# Tuning a helical minibinder against a DUF503 protein

The target is a bacterial protein containing a DUF503 domain, and the sequence used here may represent only that domain.

Target sequence: MIIGTLIMSIHIPASESLKGKRAVLRSPLTRTRNSFNVSIAEVDHLDKWQRATIGVACVNTDQKHANATLDKVVELWNRESDLQILDYDISLETIGLEWS

The site was a face formed mostly by the target's strands, with loops at its margins. A minibinder of 93 residues lay across it, using its first and third helices.

Starting binder: DEEEEEEEVERRRKRRRDDGTAARLRRILRRVVRIAIQVIKEFGARGLERELLEKAQKLIRKYAKKRKFSKALVAILFDFAEQVIKELRKEMQ

Modelled complex:
């Protein structure tokens, strides 16, 4: 079993409030949840109007499929015109019942 | 006070660069996997998936309370734990 992790650091240049930030993030968050079998939420910079850290976690049976899924999430977020990805990090780890 | 706010922002930025937000999330997710494995080993693969998830969520909430995790982070951990339990049960069949 593979655990996949993606962290995206996001800049939202036109946001002027936390409400404005949430409005920008709503669509890509919803589309990511609907398009991929992943868990996604804002995990840091919750108090910043123009920054967000997006955390993504997935479980998969295949390392290539897990990596491809997380790459596609990055592609979805790269297409958003109202935000910019400042950087991102993808990590994969193998786990099983013997894992401790 | 603007000076205090600027110092707090600088401290947060330095900590995140040094510790890595990605590394922190990975450590948290590994703890959730260990919780899921513990629940499956203690209560068996034949337990109802919903009951296994409820037991795991109880332990995750206790962990999250100690670390003062945000509601958003707790939600991602619950959703992730559900997927881990489903995959571990498949592996046992």
């Amino acid at each position: 079993m593979i655990i996949g992790t993606l962290i995206m650091s996001i800049h939202i240049p036109a946001s002027e409030s936390l409400k404005g930030k949430r409005a920008v993030l709503r669509s890509p968050l919803t589309r990511t949840r609907n398009s991929f079998n992943v868990s996604i939420a804002e995990v840091d910079h919750l108090d910043k109007w123009q920054r967000a850290t997006i955390g993504v976690a997935c479980v998969n049976t295949d390392q290539k499929h897990a990596n491809a899924t997380l790459d596609k999430v990055v592609e979805l977020w790269n297409r958003e015109s109202d935000l910019q990805i400042l950087d991102y990090d993808i990590s994969l780890e193998t786990i099983g019942l013997e894992w401790s | 006070d603007e000076e205090e706010e600027e110092e707090e922002v600088e401290r947060r930025r330095k900590r995140r660069r040094d510790d890595g937000t990605a590394a922190r999330l990975r450590r948290i997710l590994r703890r959730v996997v260990r919780i899921a494995i513990q629940v499956i080993k203690e209560f068996g693969a034949r337990g109802l998936e919903r009951e296994l998830l409820e037991k795991a969520q109880k332990l995750i909430r206790k962990y999250a309370k100690k670390r003062k995790f945000s509601k958003a982070l707790v939600a991602i951990l619950f959703d992730f734990a559900e997927q881990v339990i489903k995959e571990l049960r498949k592996e046992m069949q």

On helix 1, binder L25, L29 and V33 rested against target I7, T5, A57, I95 and W99, while binder R26 and R30 formed salt bridges with target D89 and E93, respectively. On helix 3, binder I76 met target S39 and I40, binder F80 covered target I3, A57 and V59, and binder L88 reached target M1 and L97.

Each round applied one or more swaps to the working design, the best sequence so far, and was judged against it. The structures and binding effects described here, however believable, were computed rather than measured.

## Round 1: A72L

A72L was expected to leave binding as it was. On helix 3, alanine only grazed target A41 and E42. Leucine extended toward target L46 as well, but all of these contacts remained faint. The extra bulk apparently found no snug fit, and the swap was not kept.

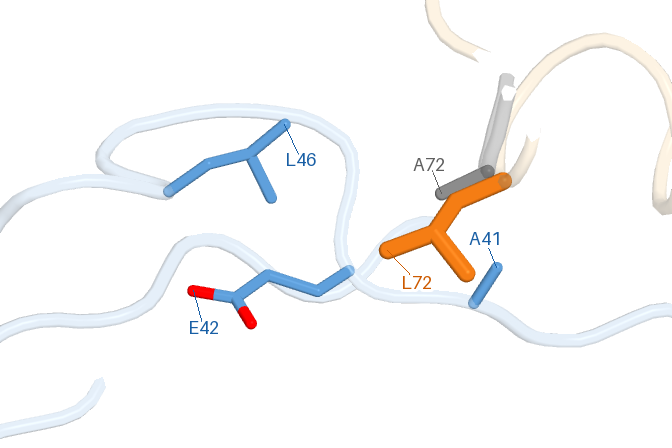
A72L near target A41, E42 and L46, with the old side chain in gray, the new one in orange and target residues in blue. Here and below, any dashes link polar atoms that lie close in one sampled model; the text goes by what most predictions agree on, which may be fewer bonds.

## Round 2: Q83S

The Q83S variant was predicted to leave the binder about as able to bind the target. Both glutamine and the shorter serine sat against target V59 from helix 3, suggesting that glutamine's amide added little in this setting. The working design retained Q83.

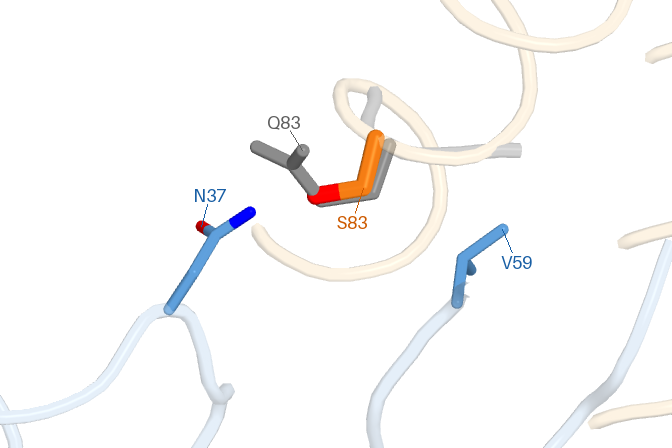
Q83S beside target N37 and V59.

## Round 3: L29N+R30N+E91R

L29N+R30N+E91R was evaluated for its effect on binding, and the prediction was strongly unfavorable. On helix 1, L29 had fitted against target T5 and A57, which polar asparagine hardly reached. R30N traded a salt bridge with target E93 for a hydrogen bond and gave up contact with target W99. On helix 3, E91R drew closer to target M1 and L97.

The loss of nonpolar packing and charge pairing probably outweighed that gain, although no swap was tested alone. All three were dropped.

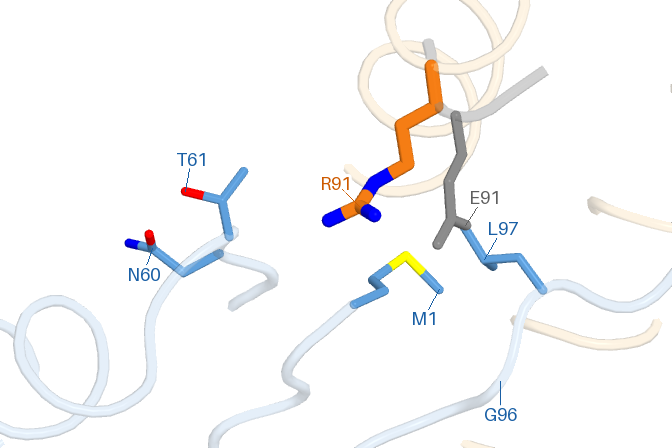
E91R with target M1, T61 and L97 among the surrounding residues.

## Round 4: I76L

I76L was expected to improve binding. Isoleucine on helix 3 had lain against target S39 and I40, and leucine kept both while adding target A41. Elsewhere, binder T21 gained a hydrogen bond to target D44.

These nonpolar side chains are the same size, but leucine branches one carbon farther from the backbone. That shape seemed to follow the target strand more closely. I76L entered the working design.

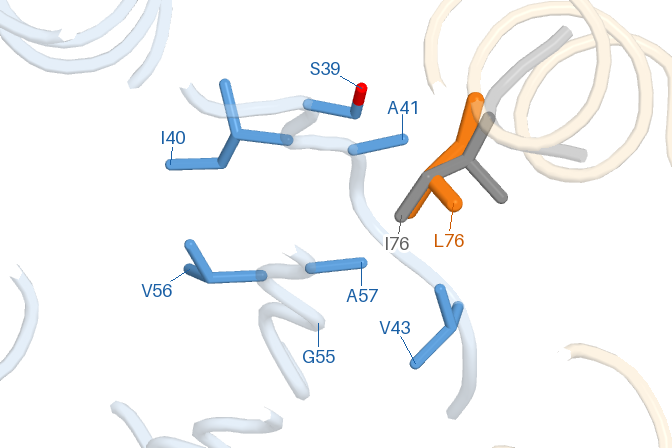
I76L alongside target S39, I40, A41 and their neighbors.

## Round 5: L25A+F80Y+E91S

The L25A+F80Y+E91S variant was predicted to be far less able to bind the target. L25A, on helix 1, largely withdrew from target T5 and I7. F80Y gained packing and a hydrogen bond at target C58, the latter to its backbone, but lost target I3. E91S gave up an already faint contact with target M1 and L97, and the bond between binder T21 and target D44 disappeared.

A new hydrogen bond may not repay lost packing, though the blame could not be divided among these swaps. The working design stayed as it was.

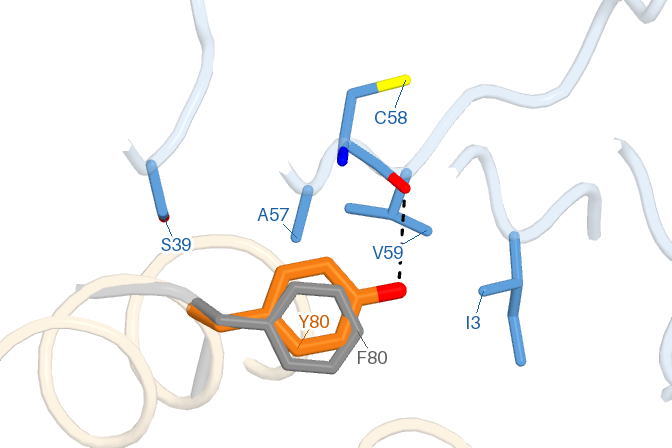
F80Y among target I3, S39, A57, C58 and V59.

## Round 6: R34I

For R34I, the computed call on binding was neutral. Arginine on helix 1 had leaned on W99 and S100 at the target's tail, whereas isoleucine made no lasting contact. This suggested that the arginine's contacts were dispensable, as can happen at a flexible chain end. The swap was set aside.

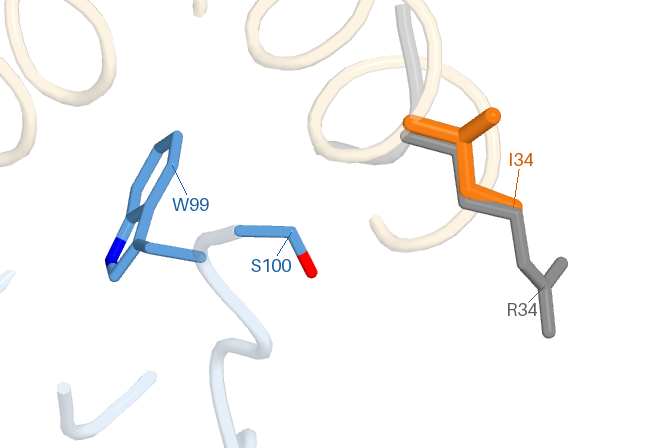
R34I near target W99 and S100.

## Round 7: A22L+F80L+Q83F

A22L+F80L+Q83F was expected to weaken binding greatly. On helix 1, A22L kept target I7 and added target D87. F80 had spanned target I3, A57 and V59 and made a backbone hydrogen bond to target S39, but leucine retained only A57. Q83F lost its own hydrogen bond to target S39 while laying a ring across target S39, A57, C58 and V59.

An aromatic ring one helical turn away apparently could not replace the ring at position 80, at least in this combination. None of the swaps was kept.

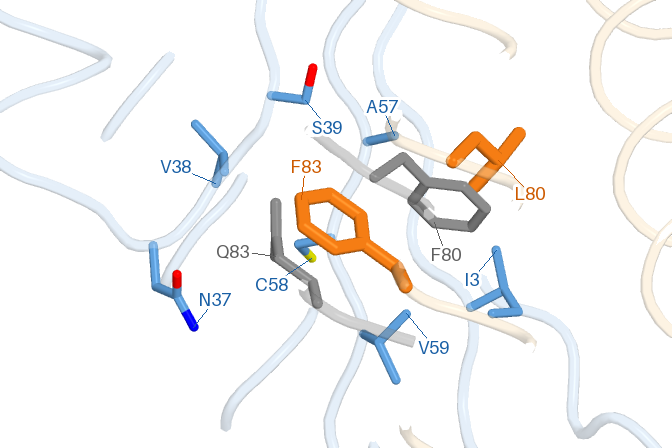
Q83F and F80L with target I3, S39, A57, C58 and V59.

## Round 8: K14R+F80L+Q83V

The K14R+F80L+Q83V variant was modelled as much less able to bind the target. Position 14, on helix 1, had no stable target contact before or after. Leucine at 80 only skimmed target S39, A57 and V59, while valine at 83 lost the hydrogen bond to target S39 and scarcely reached target N37 and V59.

The binder also shifted on the target. Shrinking two neighboring side chains may have left helix 3 poorly supported, and the set was discarded.

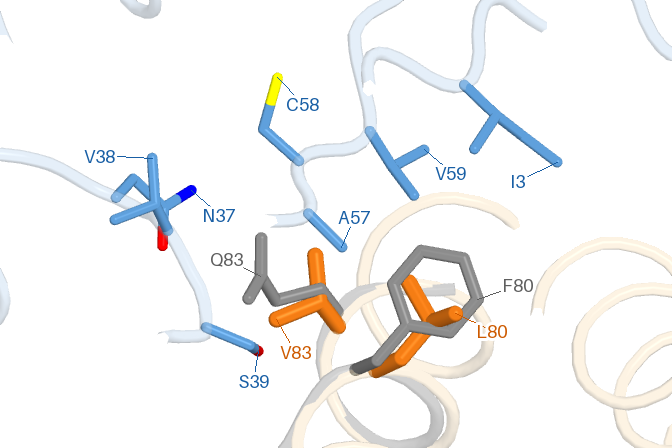
F80L and Q83V facing target I3, N37, S39, A57 and V59.

## Round 9: K14R+R30K+F80L

When K14R+R30K+F80L was evaluated, the predicted effect on binding was strongly unfavorable. Position 14 again stayed off the target. Lysine at 30 preserved the salt bridge with target E93 but lost arginine's packing against target E93 and W99. Leucine at 80 held target A57 and the backbone hydrogen bond to target S39, yet lost target I3 and V59.

This set was also dropped. F80L was common to three large setbacks, which made it the likeliest cause, although it was never isolated.

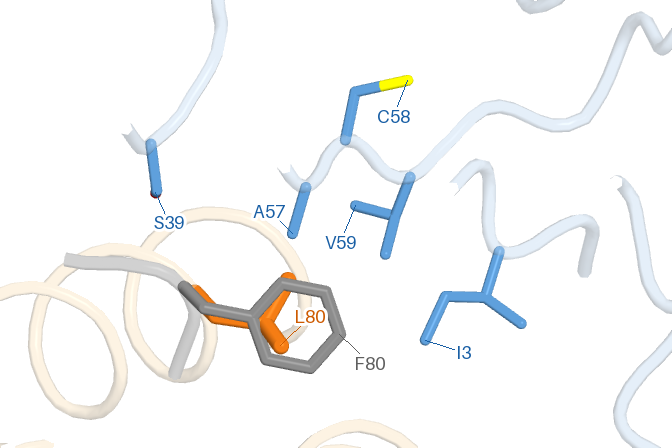
F80L against target I3, S39, A57, C58 and V59.

## Round 10: E7L

E7L was expected to leave binding essentially unchanged. Neither side chain engaged the target from this early part of helix 1, so leucine had no target surface to bury. Binder Q83 switched its hydrogen bond from target S39 to N37, with no evident benefit. E7 stayed.

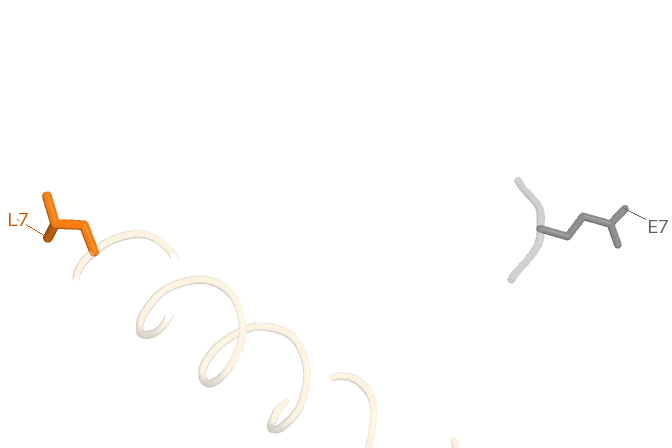
E7L with the old binder laid onto the new pose and no target residue close enough to draw.

## Round 11: L88M

The L88M variant was predicted to be about equally able to bind the target. Flexible methionine kept leucine's contacts with target M1 and L97 and extended to target W99. Binder I40 and M92 also met that tryptophan, while binder R34 left it and binder A22 lost target I7. Gains and losses may have cancelled, and L88 was retained.

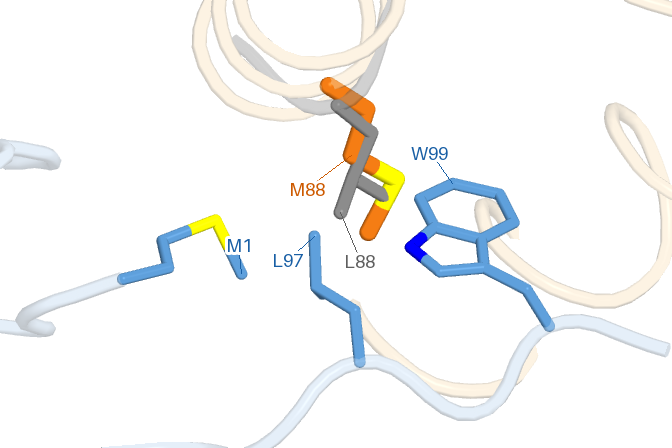
L88M beside target M1, L97 and W99.

## Round 12: K14P+L25A+E87A

The computed call on binding for K14P+L25A+E87A was unfavorable. L25A again loosened packing against target T5 and I7. On helix 3, E87A lost target M1 and only brushed target V59. Binder T21 also lost its hydrogen bond to target D44.

Both alanines probably covered too little surface. Position 14 remained out of contact, but proline can disrupt a helix and may have contributed. The swaps were not adopted.

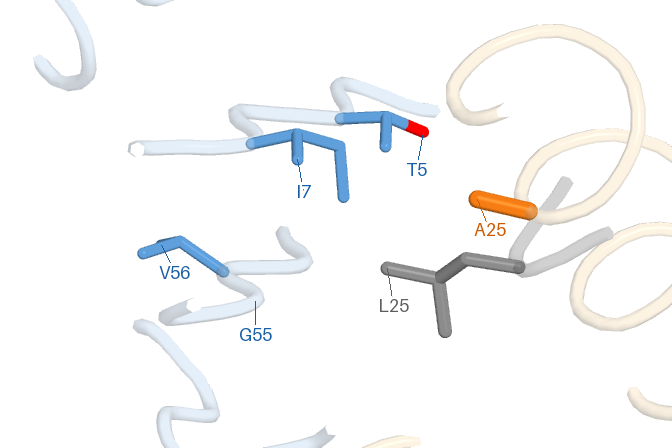
L25A over target T5, I7, G55 and V56.

## Round 13: R17K

R17K was expected to make little difference to binding. It conserved the positive charge at a helix 1 position where neither residue held on to the target. Binder Q83 again moved its hydrogen bond from target S39 to N37, hinting that it had little preference between them. The working design still carried only I76L.

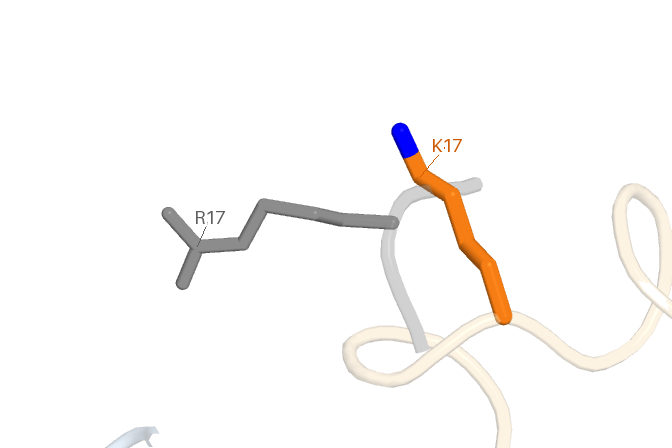
R17K with the old binder laid onto the new pose and no target residue within drawing range.

## Round 14: L76E

The L76E variant was predicted to leave the binder far less able to bind the target. Leucine had nestled against target S39, I40 and A41. The glutamate variant could not be placed reliably, so its contacts were unknown.

A plausible reason was the cost of removing water from a charged group at a spot suited to hydrocarbon. L76 remained.

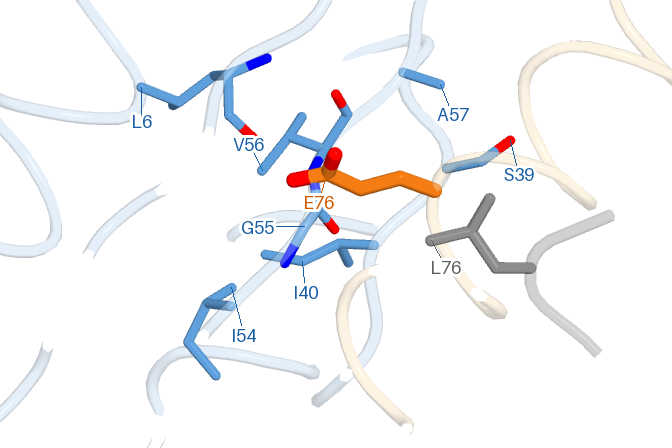
L76E, with the variant laid onto the earlier design's pose, near target S39, I40, G55, V56 and A57.

## Round 15: E5K+I37F+Q83M

E5K+I37F+Q83M was evaluated for its effect on binding, and the prediction was favorable. On helix 1, I37 had contacted only target W99, whereas phenylalanine spread across target L97, E98 and W99. Q83M exchanged a hydrogen bond to target S39 and contact with target V59 for packing against target N37, V38 and C58. Position 5 had no lasting target contact with either charge.

Binder L29 and R30 also gained target I3 and I95, respectively, although binder A22 and R34 lost their packing. Broader coverage of the target's loops was a reasonable explanation, but no single swap could be credited. All three joined the working design.

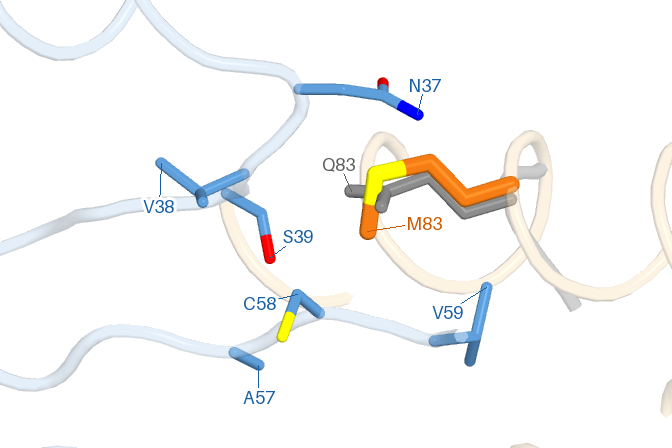
Q83M among target N37, V38, S39, C58 and V59.

## Round 16: F80N

F80N was expected to weaken binding sharply. Phenylalanine had covered target I3, A57, C58 and V59, while the small, polar asparagine made only glancing contact with target S39, A57 and V59. Binder L76 also lost a backbone hydrogen bond to target S39.

Binder M83 and E87 moved onto target V59, apparently without compensating. As a lone swap, this gave the clearest evidence that the nonpolar patch favored phenylalanine, and F80 was kept.

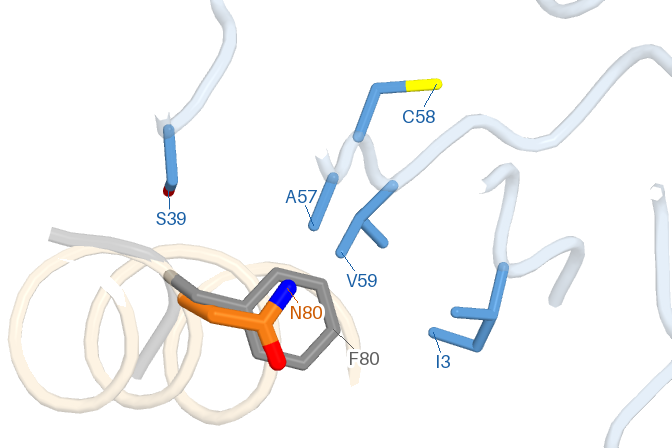
F80N facing target I3, S39, A57, C58 and V59.

## The resulting design: E5K+I37F+I76L+Q83M

The best design overall combined the swaps from rounds 4 and 15. It was predicted to bind far better than the starting binder, and its interface was modelled with confidence.

Final binder: DEEEKEEEVERRRKRRRDDGTAARLRRILRRVVRIAFQVIKEFGARGLERELLEKAQKLIRKYAKKRKFSKALVALLFDFAEMVIKELRKEMQ

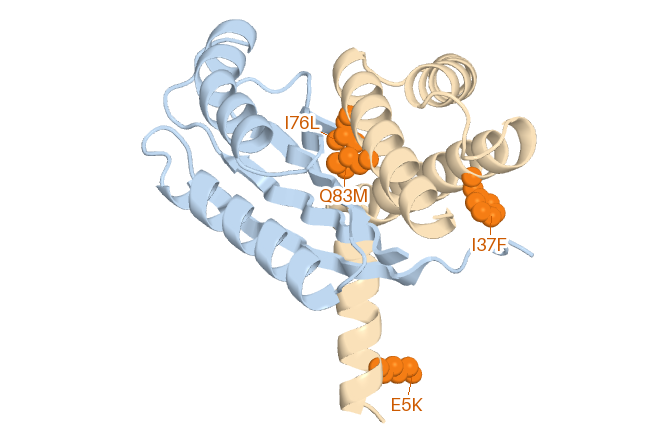
The whole final complex, with the target in pale blue, the binder in pale orange and side chains that differ from the start as orange spheres.

## What this target wants from a binder

On helix 3, the predictions favored phenylalanine at binder position 80, over target I3, A57, C58 and V59, and leucine at 76, along target S39, I40 and A41. On helix 1, they favored keeping leucines at 25 and 29 against the strands and arginine at 30 beside target E93, although that evidence came from combined swaps. Binder R26 paired with target D89 and binder V33 supplied nonpolar packing, but neither was varied.

At the margins, the predictions favored an aromatic ring at binder position 37 and methionine at 83, tested only together and alongside E5K. Binder D18 and D19 remained near the like charges of target D87 and D89, and relieving that possible repulsion went untested.

The predictions argued against replacing F80, putting glutamate at 76, or using combinations that shortened the side chains at 25, 29 and 30. Single swaps away from the interface or at its fringe made little difference. Overall, they favored well-fitted nonpolar side chains across the target's strands, with complementary charges alongside.